# Nanobody mutations against a tail assembly chaperone

The target is a tail assembly chaperone: MSALAQAKAHFTGHTRQSVDVPEWGAEGKPLRVFYGAMTVAQRRKVWRDEEGKVVDGNTACVRAILFQAFDKDGKRLFDDMDEHALTHEVDSEVVSRVGAVILGFVKGEPVKADKQVDDAKNG

Starting nanobody: QLQLVESGGGLVQAGGSLRLSCTASGSASAMGWFRQGPGKEREFVAVISVLYGFTYYVDSVKGRFTISRDNAKNTLYLQMNSLKSEDTAVYYCAAKFSPLERDYPYWGKGTRVTVSS

Modelled complex:
Amino acid sequence: MSALAQAKAHFTGHTRQSVDVPEWGAEGKPLRVFYGAMTVAQRRKVWRDEEGKVVDGNTACVRAILFQAFDKDGKRLFDDMDEHALTHEVDSEVVSRVGAVILGFVKGEPVKADKQVDDAKNG
Amino acid sequence: QLQLVESGGGLVQAGGSLRLSCTASGSASAMGWFRQGPGKEREFVAVISVLYGFTYYVDSVKGRFTISRDNAKNTLYLQMNSLKSEDTAVYYCAAKFSPLERDYPYWGKGTRVTVSS
């Protein structure tokens, strides 16, 4: 088996993590966002514009949610047509928090009922 | 091994300002500030990405604290304005080498900040 095949198998086998987003939930249940390792191309698509320049942090958070937020089955939760709404019509504090988790700067974890109440008070 | 040394802590009156520094012995992909108040668990305060300049703050310090970095000096800063008694804590500098790590494996010894009424 080639070194390339081993490298691809390692990426395919990575374990996804999750974060609960109460603000985007329905029927009292938080939206559970799954995320994980990124390829070089996926990381570039989040952090760099078409000219190769690093985007600002708010844009990177929007793109992280757009391209790298998945459901439990690995399907994207948002699609390319949602970029405008995520930028202009959604609470930026929630976008920043969820984006920071997906980007790997802040630790995510499932929200328990009691912790969910405390988290709602703080953010 | 990456070593982190904090400085700049002290006693300050509420409403005052203080600037923390953290000098790193080597490169990191992200650096951040955490704090532990009396009888509390350690909590996240702020982070900066070394490569991308991305910053993120816990809600309780937004608009009052500014994280920044001098790449030439390998030094992380936390400018703390409009300080409140609840900001009293030991402040820790933390760093990670890989952006893929979810935990910060490198920690300083901390610097104490006391905000008096």
């Amino acid at each position: 088996m080639s070194a390339l095949a081993q490298a691809k198998a390692h990426f395919t086998g990575h374990t996804r993590q999750s974060v609960d987003v109460p603000e985007w939930g329905a029927e009292g249940k938080p939206l559970r966002v799954f995320y994980g390792a990124m390829t070089v191309a996926q990381r570039r698509k989040v952090w760099r514009d078409e000219e190769g320049k690093v985007v600002d942090g708010n844009t990177a958070c929007v793109r992280a949610i757009l391209f790298q937020a998945f459901d439990k089955d690995g399907k994207r939760l948002f699609d390319d047509m949602d970029e405008h709404a995520l930028t202009h019509e959604v609470d930026s504090e929630v976008v920043s928090r969820v984006g920071a988790v997906i980007l790997g700067f802040v630790k995510g974890e499932p929200v328990k009922a009691d912790k969910q109440v405390d988290d709602a008070k703080n953010g | 091994q990456l070593q982190l040394v904090e400085s700049g802590g002290g006693l300050v009156q509420a409403g005052g300002s203080l600037r923390l520094s953290c000098t790193a012995s080597g490169s990191a992909s992200a650096m951040g500030w955490f704090r532990q108040g009396p009888g509390k668990e350690r909590e996240f305060v702020a982070v900066i990405s070394v490569l991308y300049g991305f910053t993120y703050y816990v809600d309780s310090v937004k608009g009052r604290f500014t994280i920044s970095r001098d790449n030439a000096k390998n030094t992380l800063y936390l400018q703390m304005n409009s300080l409140k008694s609840e900001d009293t804590a030991v402040y820790y500098c933390a760093a990670k080498f890989s952006p893929l790590e979810r935990d910060y494996p490198y920690w300083g010894k901390g610097t104490r900040v006391t905000v008096s009424s």

All structures and effects on binding are computational predictions, not experimental measurements.

## S49D and Y56F

Binder Ser49 lies against target Phe105, while binder Tyr56 contacts target Ser96, Arg97, Ala100 and Val106. Changing them to aspartate and phenylalanine is predicted to be strongly deleterious. The mutant has no reliable pose. A charge beside the target's aromatic ring could be costly, as could the missing tyrosine hydroxyl.

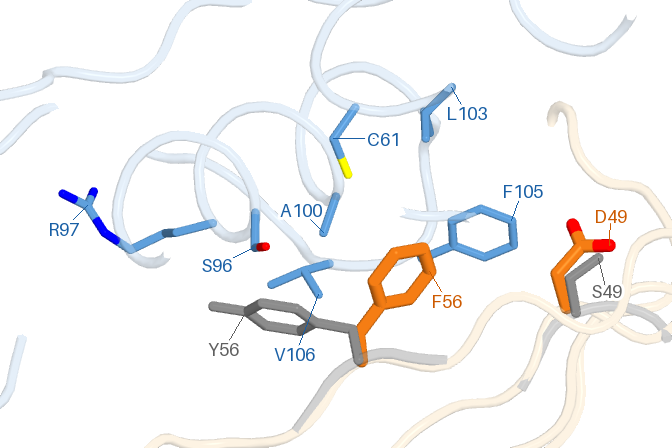
S49D and Y56F overlaid on the parent's pose near target Ser96, Arg97 and Phe105, with old side chains gray, new ones orange and target residues blue. These views use one predicted model apiece and draw its polar contacts as dashes; some don't hold up in repeat predictions, and the text doesn't count them.

## F54W and R102L

Binder Phe54, nestled among target Trp47, Gly57, Cys61, Ala100, Leu103 and Phe105, becomes tryptophan. Leucine replaces binder Arg102, which touches target Tyr35 and Gly104 and hydrogen-bonds to the Val101 backbone. The calculation disfavors the pair and cannot place the mutant with confidence. The larger ring may crowd a mostly nonpolar pocket, though neither mutation is tested alone.

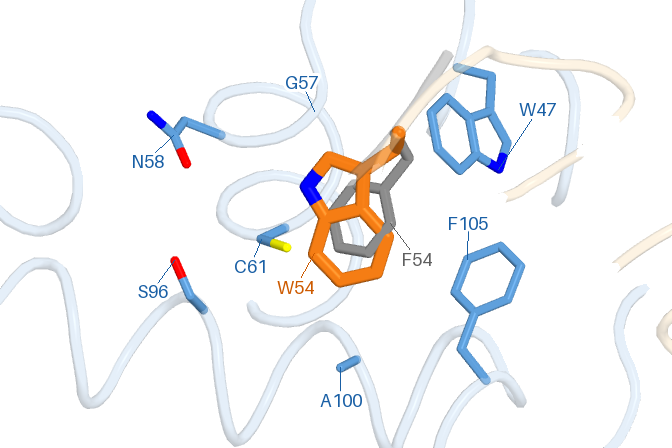
F54W among target Trp47, Cys61, Ala100 and Phe105.

## Y52M and R102W

Methionine replaces binder Tyr52, which rests on target Trp47 and Val54, and tryptophan replaces binder Arg102 beside target Tyr35. This mutant is strongly disfavored. With no dependable pose, the loss of one ring cannot be distinguished from the bulk of the other as a cause.

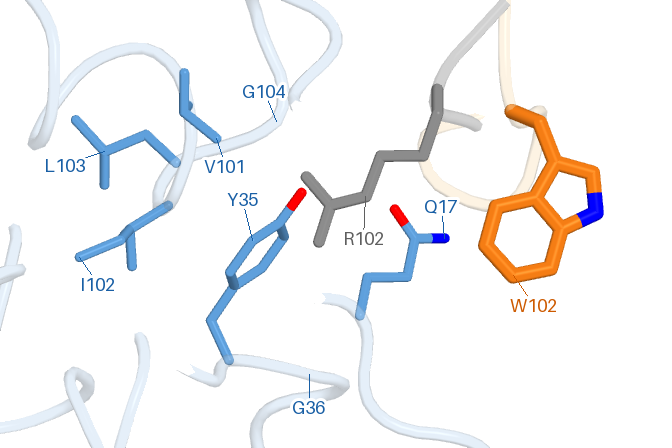
R102W overlaid on the parent's pose near target Tyr35, Val101 and Gly104.

## Y56F

This mutation removes only the hydroxyl of binder Tyr56, which lies along the target helix bearing Ser96, Arg97 and Ala100. It is predicted to be highly deleterious, leaving the pose uncertain. Y56F could therefore account for the earlier result without S49D. The hydroxyl appears important, although the contacts identify no hydrogen-bond partner for it.

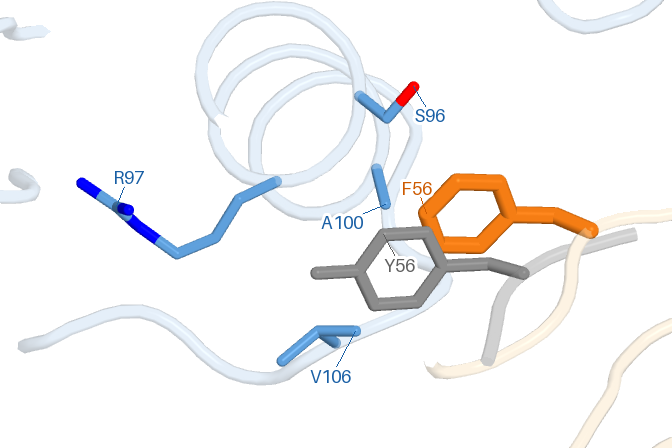
Y56F beside target Ser96, Arg97, Ala100 and Val106.

## L51E

Binder Leu51, which has no persistent contact with the target, becomes glutamate. The mutation is predicted to be beneficial, and this mutant becomes the parent. Glu51 forms a salt bridge with target Arg48, so the gain probably comes from putting a complementary charge at a previously unused position.

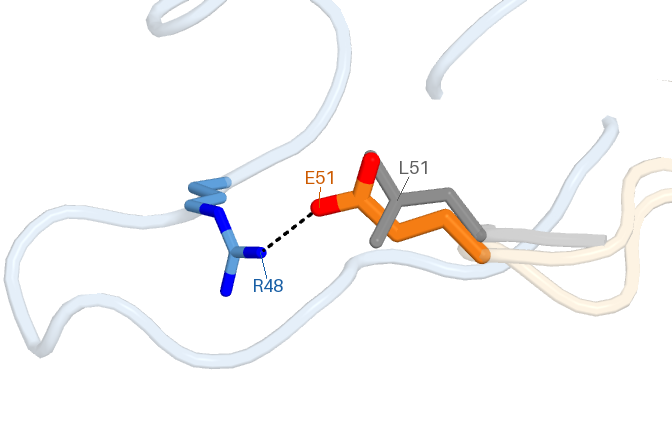
L51E beside target Arg48.

## S29F and L100A

Neither Ser29 nor Leu100 of the binder touches the target consistently. Replacing them with phenylalanine and alanine is strongly favored, and both mutations are carried forward. Phe29 meets target Phe105, while binder Ala100 grazes target Gln17. The pose shifts, moving binder Arg102 from target Tyr35 to Gln17 and Lys107. Burying aromatic surface is a plausible source of the gain, but this pair alone cannot establish that.

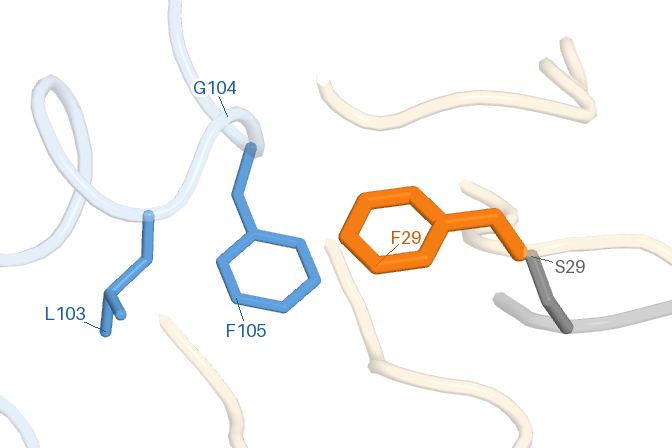
S29F beside target Leu103, Gly104 and Phe105.

## A100L

Binder Ala100, in marginal contact with target Gln17, reverts to leucine. The change is predicted to be neutral, and the parent keeps alanine. Leu100 touches target Ala37 and makes a backbone hydrogen bond to target Gln17, with no net benefit. Since either residue serves, the preceding gain is attributable mainly to S29F.

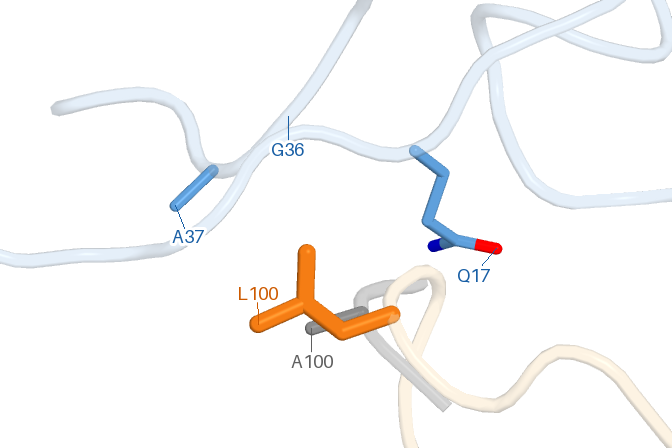
A100L near target Gln17, Gly36 and Ala37.

## Y52R and Y56L

Two binder tyrosines change: Tyr52, on target Trp47 and Val54, becomes arginine, and Tyr56, on the target helix around Arg97, becomes leucine. The calculation heavily disfavors the mutant and finds no reliable pose. This agrees with the sensitivity of position 56, although Y52R may contribute.

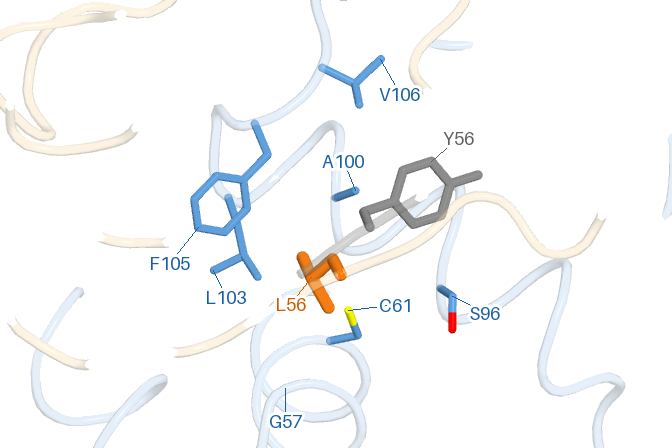
Y56L near target Ser96, Ala100 and Val106.

## F97E and R102V

Binder Phe97 has no lasting target contact. Binder Arg102 now touches target Gln17, Lys107 and Pro110 and hydrogen-bonds to the Gly108 backbone, near the like charges of target Lys107 and Lys121. Substituting glutamate and valine is predicted to be neutral, so the parent stands. Glu97 finds no partner, and Val102 only brushes target Gln17 and Lys107. Relief of repulsion may offset the lost contacts.

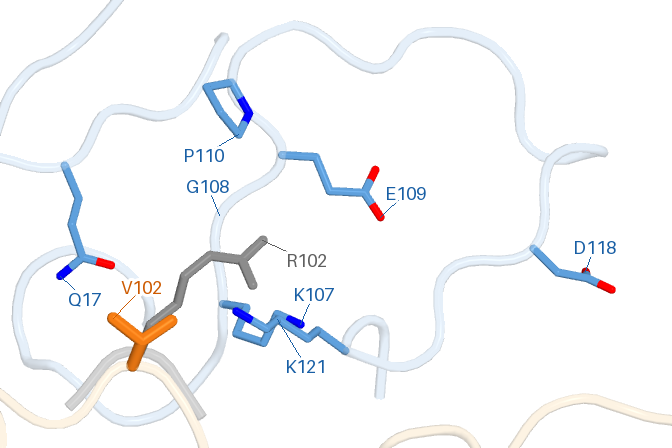
R102V near target Gln17, Lys107, Pro110 and Lys121.

## Y52E and K96T

Glutamate replaces binder Tyr52 against target Trp47 and Val54, and threonine replaces binder Lys96, which hydrogen-bonds to the backbone of target Gly104. The combination is predicted to be deleterious. Glu52 keeps both neighbors and adds a salt bridge to target Arg43, but Thr96 loses contact and the pose shifts. The new ion pair apparently cannot repay the loss of the ring, the hydrogen bond or both.

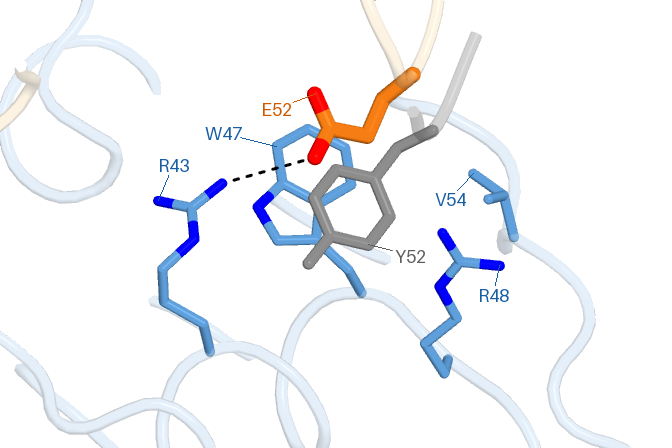
Y52E among target Arg43, Trp47 and Val54.

## Y52N

Binder Tyr52 alone now changes, presenting asparagine to target Trp47 and Val54. The mutant is disfavored. Asn52 retains those contacts and hydrogen-bonds to the backbone of target Val55, but binder Phe54 parts from target Trp47. A small amide probably covers this hydrophobic surface less well than tyrosine.

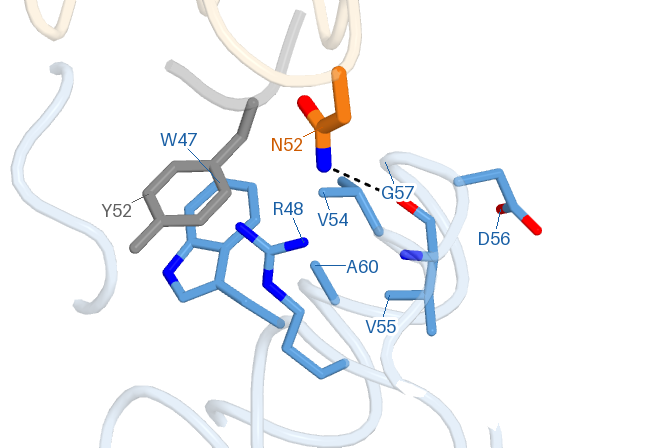
Y52N beside target Trp47, Val54 and Val55.

## F29D and R102K

Binder Phe29, against target Phe105, becomes aspartate, while binder Arg102, spanning target Gln17 and the Lys107 loop, becomes lysine. The predicted effect is deleterious. Asp29 makes no stable contact, and Lys102 retains only target Gln17. Because the mutant carrying Val102 is tolerated, the lost aromatic contact is the likelier cause.

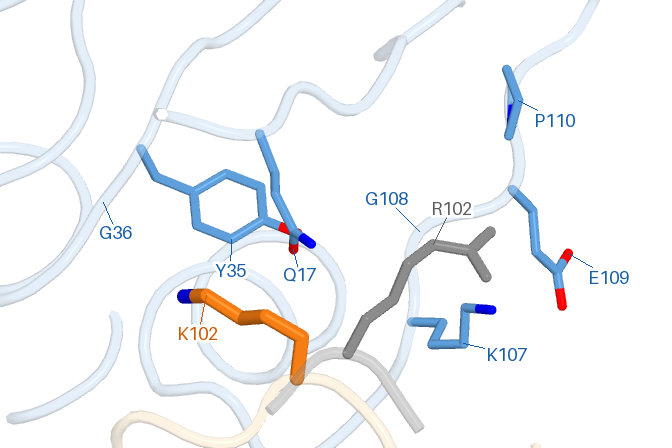
R102K near target Gln17, Lys107 and Pro110.

## F54M and R102Y

Methionine replaces binder Phe54 in the pocket between target Trp47 and Phe105, and tyrosine replaces binder Arg102 along the target's Lys107 loop. The calculation disfavors this pair. Met54 reaches the same pocket residues, and Tyr102 keeps its contacts with target Lys107, Gly108 and Pro110 but loses Gln17. A flexible chain may fill the pocket less well than a phenyl ring, though the two effects are not separated.

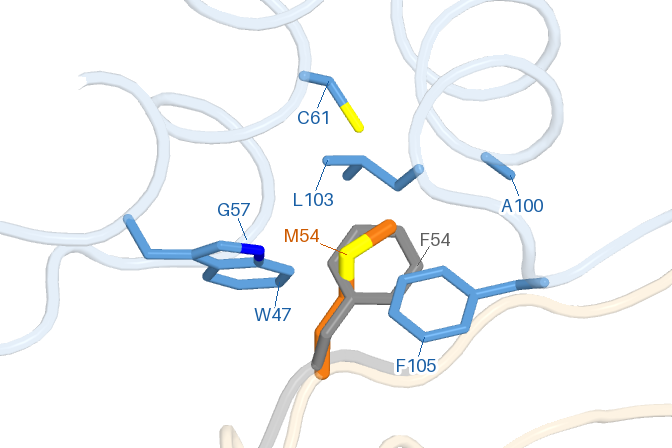
F54M among target Trp47, Cys61, Leu103 and Phe105.

## Y52W

Binder Tyr52 becomes tryptophan, offering a larger ring to its target partners Trp47 and Val54. The mutation is predicted to be strongly deleterious. Trp52 touches the same residues, so the contacts do not explain the penalty. Together with Y52N, it suggests a preference for tyrosine's particular size and shape.

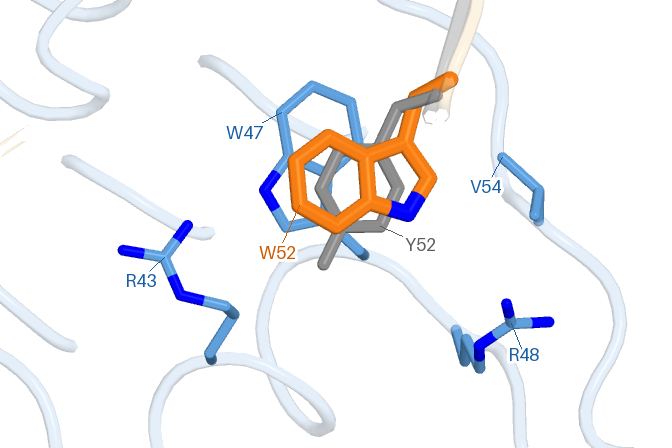
Y52W beside target Arg43, Trp47, Arg48 and Val54.

## Y104V

Binder Tyr104, hydrogen-bonded to the backbone of target Phe105, becomes valine. This mutant is strongly disfavored, and its pose is unresolved. A short, nonpolar side chain presumably fails to support an interaction that anchors the target loop.

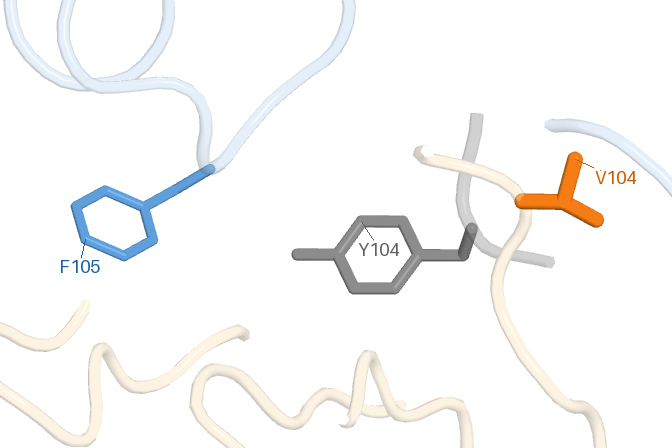
Y104V overlaid on the parent's pose beside target Phe105.

## D103I

Binder Asp103 forms a salt bridge with target Lys107. Isoleucine here is predicted to be deleterious. It makes no sustained contact, and neighboring binder Arg102 loses its hold on target Lys107 and Gly108. The ion pair may thus also help align the two loops.

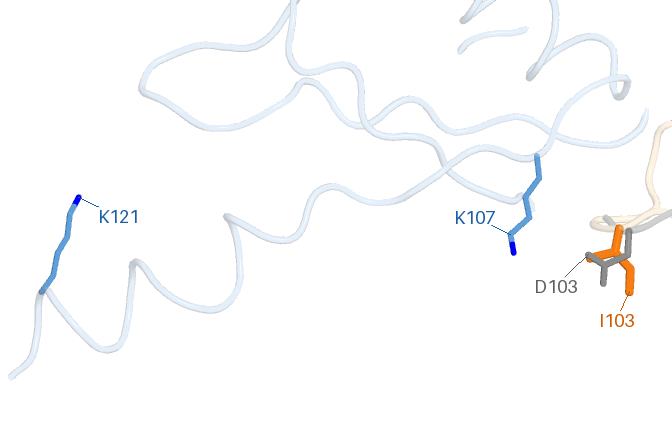
D103I near target Lys107 and Lys121.

## A30V and R102H

Binder Ala30, touching target Phe105, grows to valine, while histidine replaces binder Arg102 against target Gln17 and the Lys107 loop. The calculation strongly disfavors the result. Val30 still meets target Phe105, and His102 contacts only target Gln17, to which it hydrogen-bonds. Crowding by the branched valine is plausible, but histidine may share responsibility.

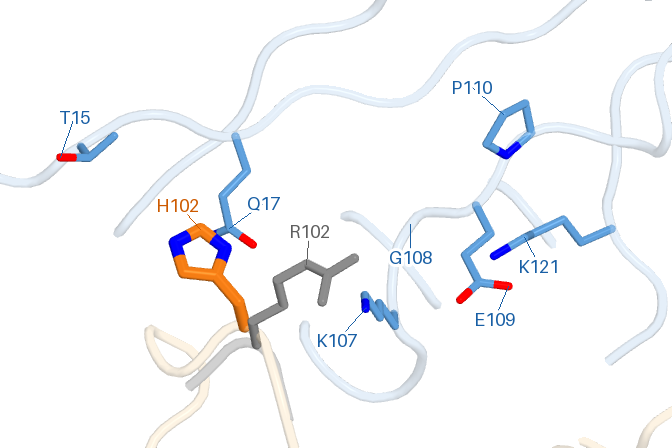
R102H near target Gln17, Lys107 and Pro110.

## The final design: S29F, L51E and L100A

The best design carries these three mutations. It has a confidently modelled interface and is strongly favored over the starting nanobody.

Final sequence: QLQLVESGGGLVQAGGSLRLSCTASGSAFAMGWFRQGPGKEREFVAVISVEYGFTYYVDSVKGRFTISRDNAKNTLYLQMNSLKSEDTAVYYCAAKFSPAERDYPYWGKGTRVTVSS

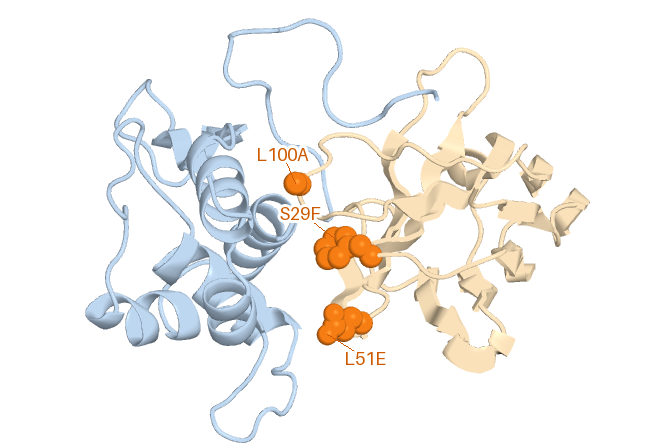
The final complex, with the target pale blue, the binder pale orange and the S29F, L51E and L100A side chains as orange spheres.

## What the target wants from a binder

The predictions favor a nonpolar enclosure for target Phe105, with binder Phe29 joining Ala30, Val47 and Phe54, the last of which also fills the pocket beside target Trp47. They prefer tyrosine at binder position 52, on target Trp47 and Val54; at 56, on the target's Arg97 helix; and at 104, bonded to the target's Phe105 backbone.

Around this core, they favor acidic side chains at binder positions 51 and 103, opposite target Arg48 and Lys107. Binder position 100 accepts alanine or leucine, and binder Arg102 is replaceable in at least one combination.

The calculations argue against removing the hydroxyl of binder Tyr56, trading Tyr52 for a smaller or larger residue, or shortening Tyr104. Less certainly, because the evidence comes from paired mutations, they discourage an acid at binder position 29, extra bulk at 30, and replacement of Phe54 or Lys96. An added hydrogen bond or salt bridge is not enough by itself: the charge that is predicted to help, binder Glu51, gives up no existing contact.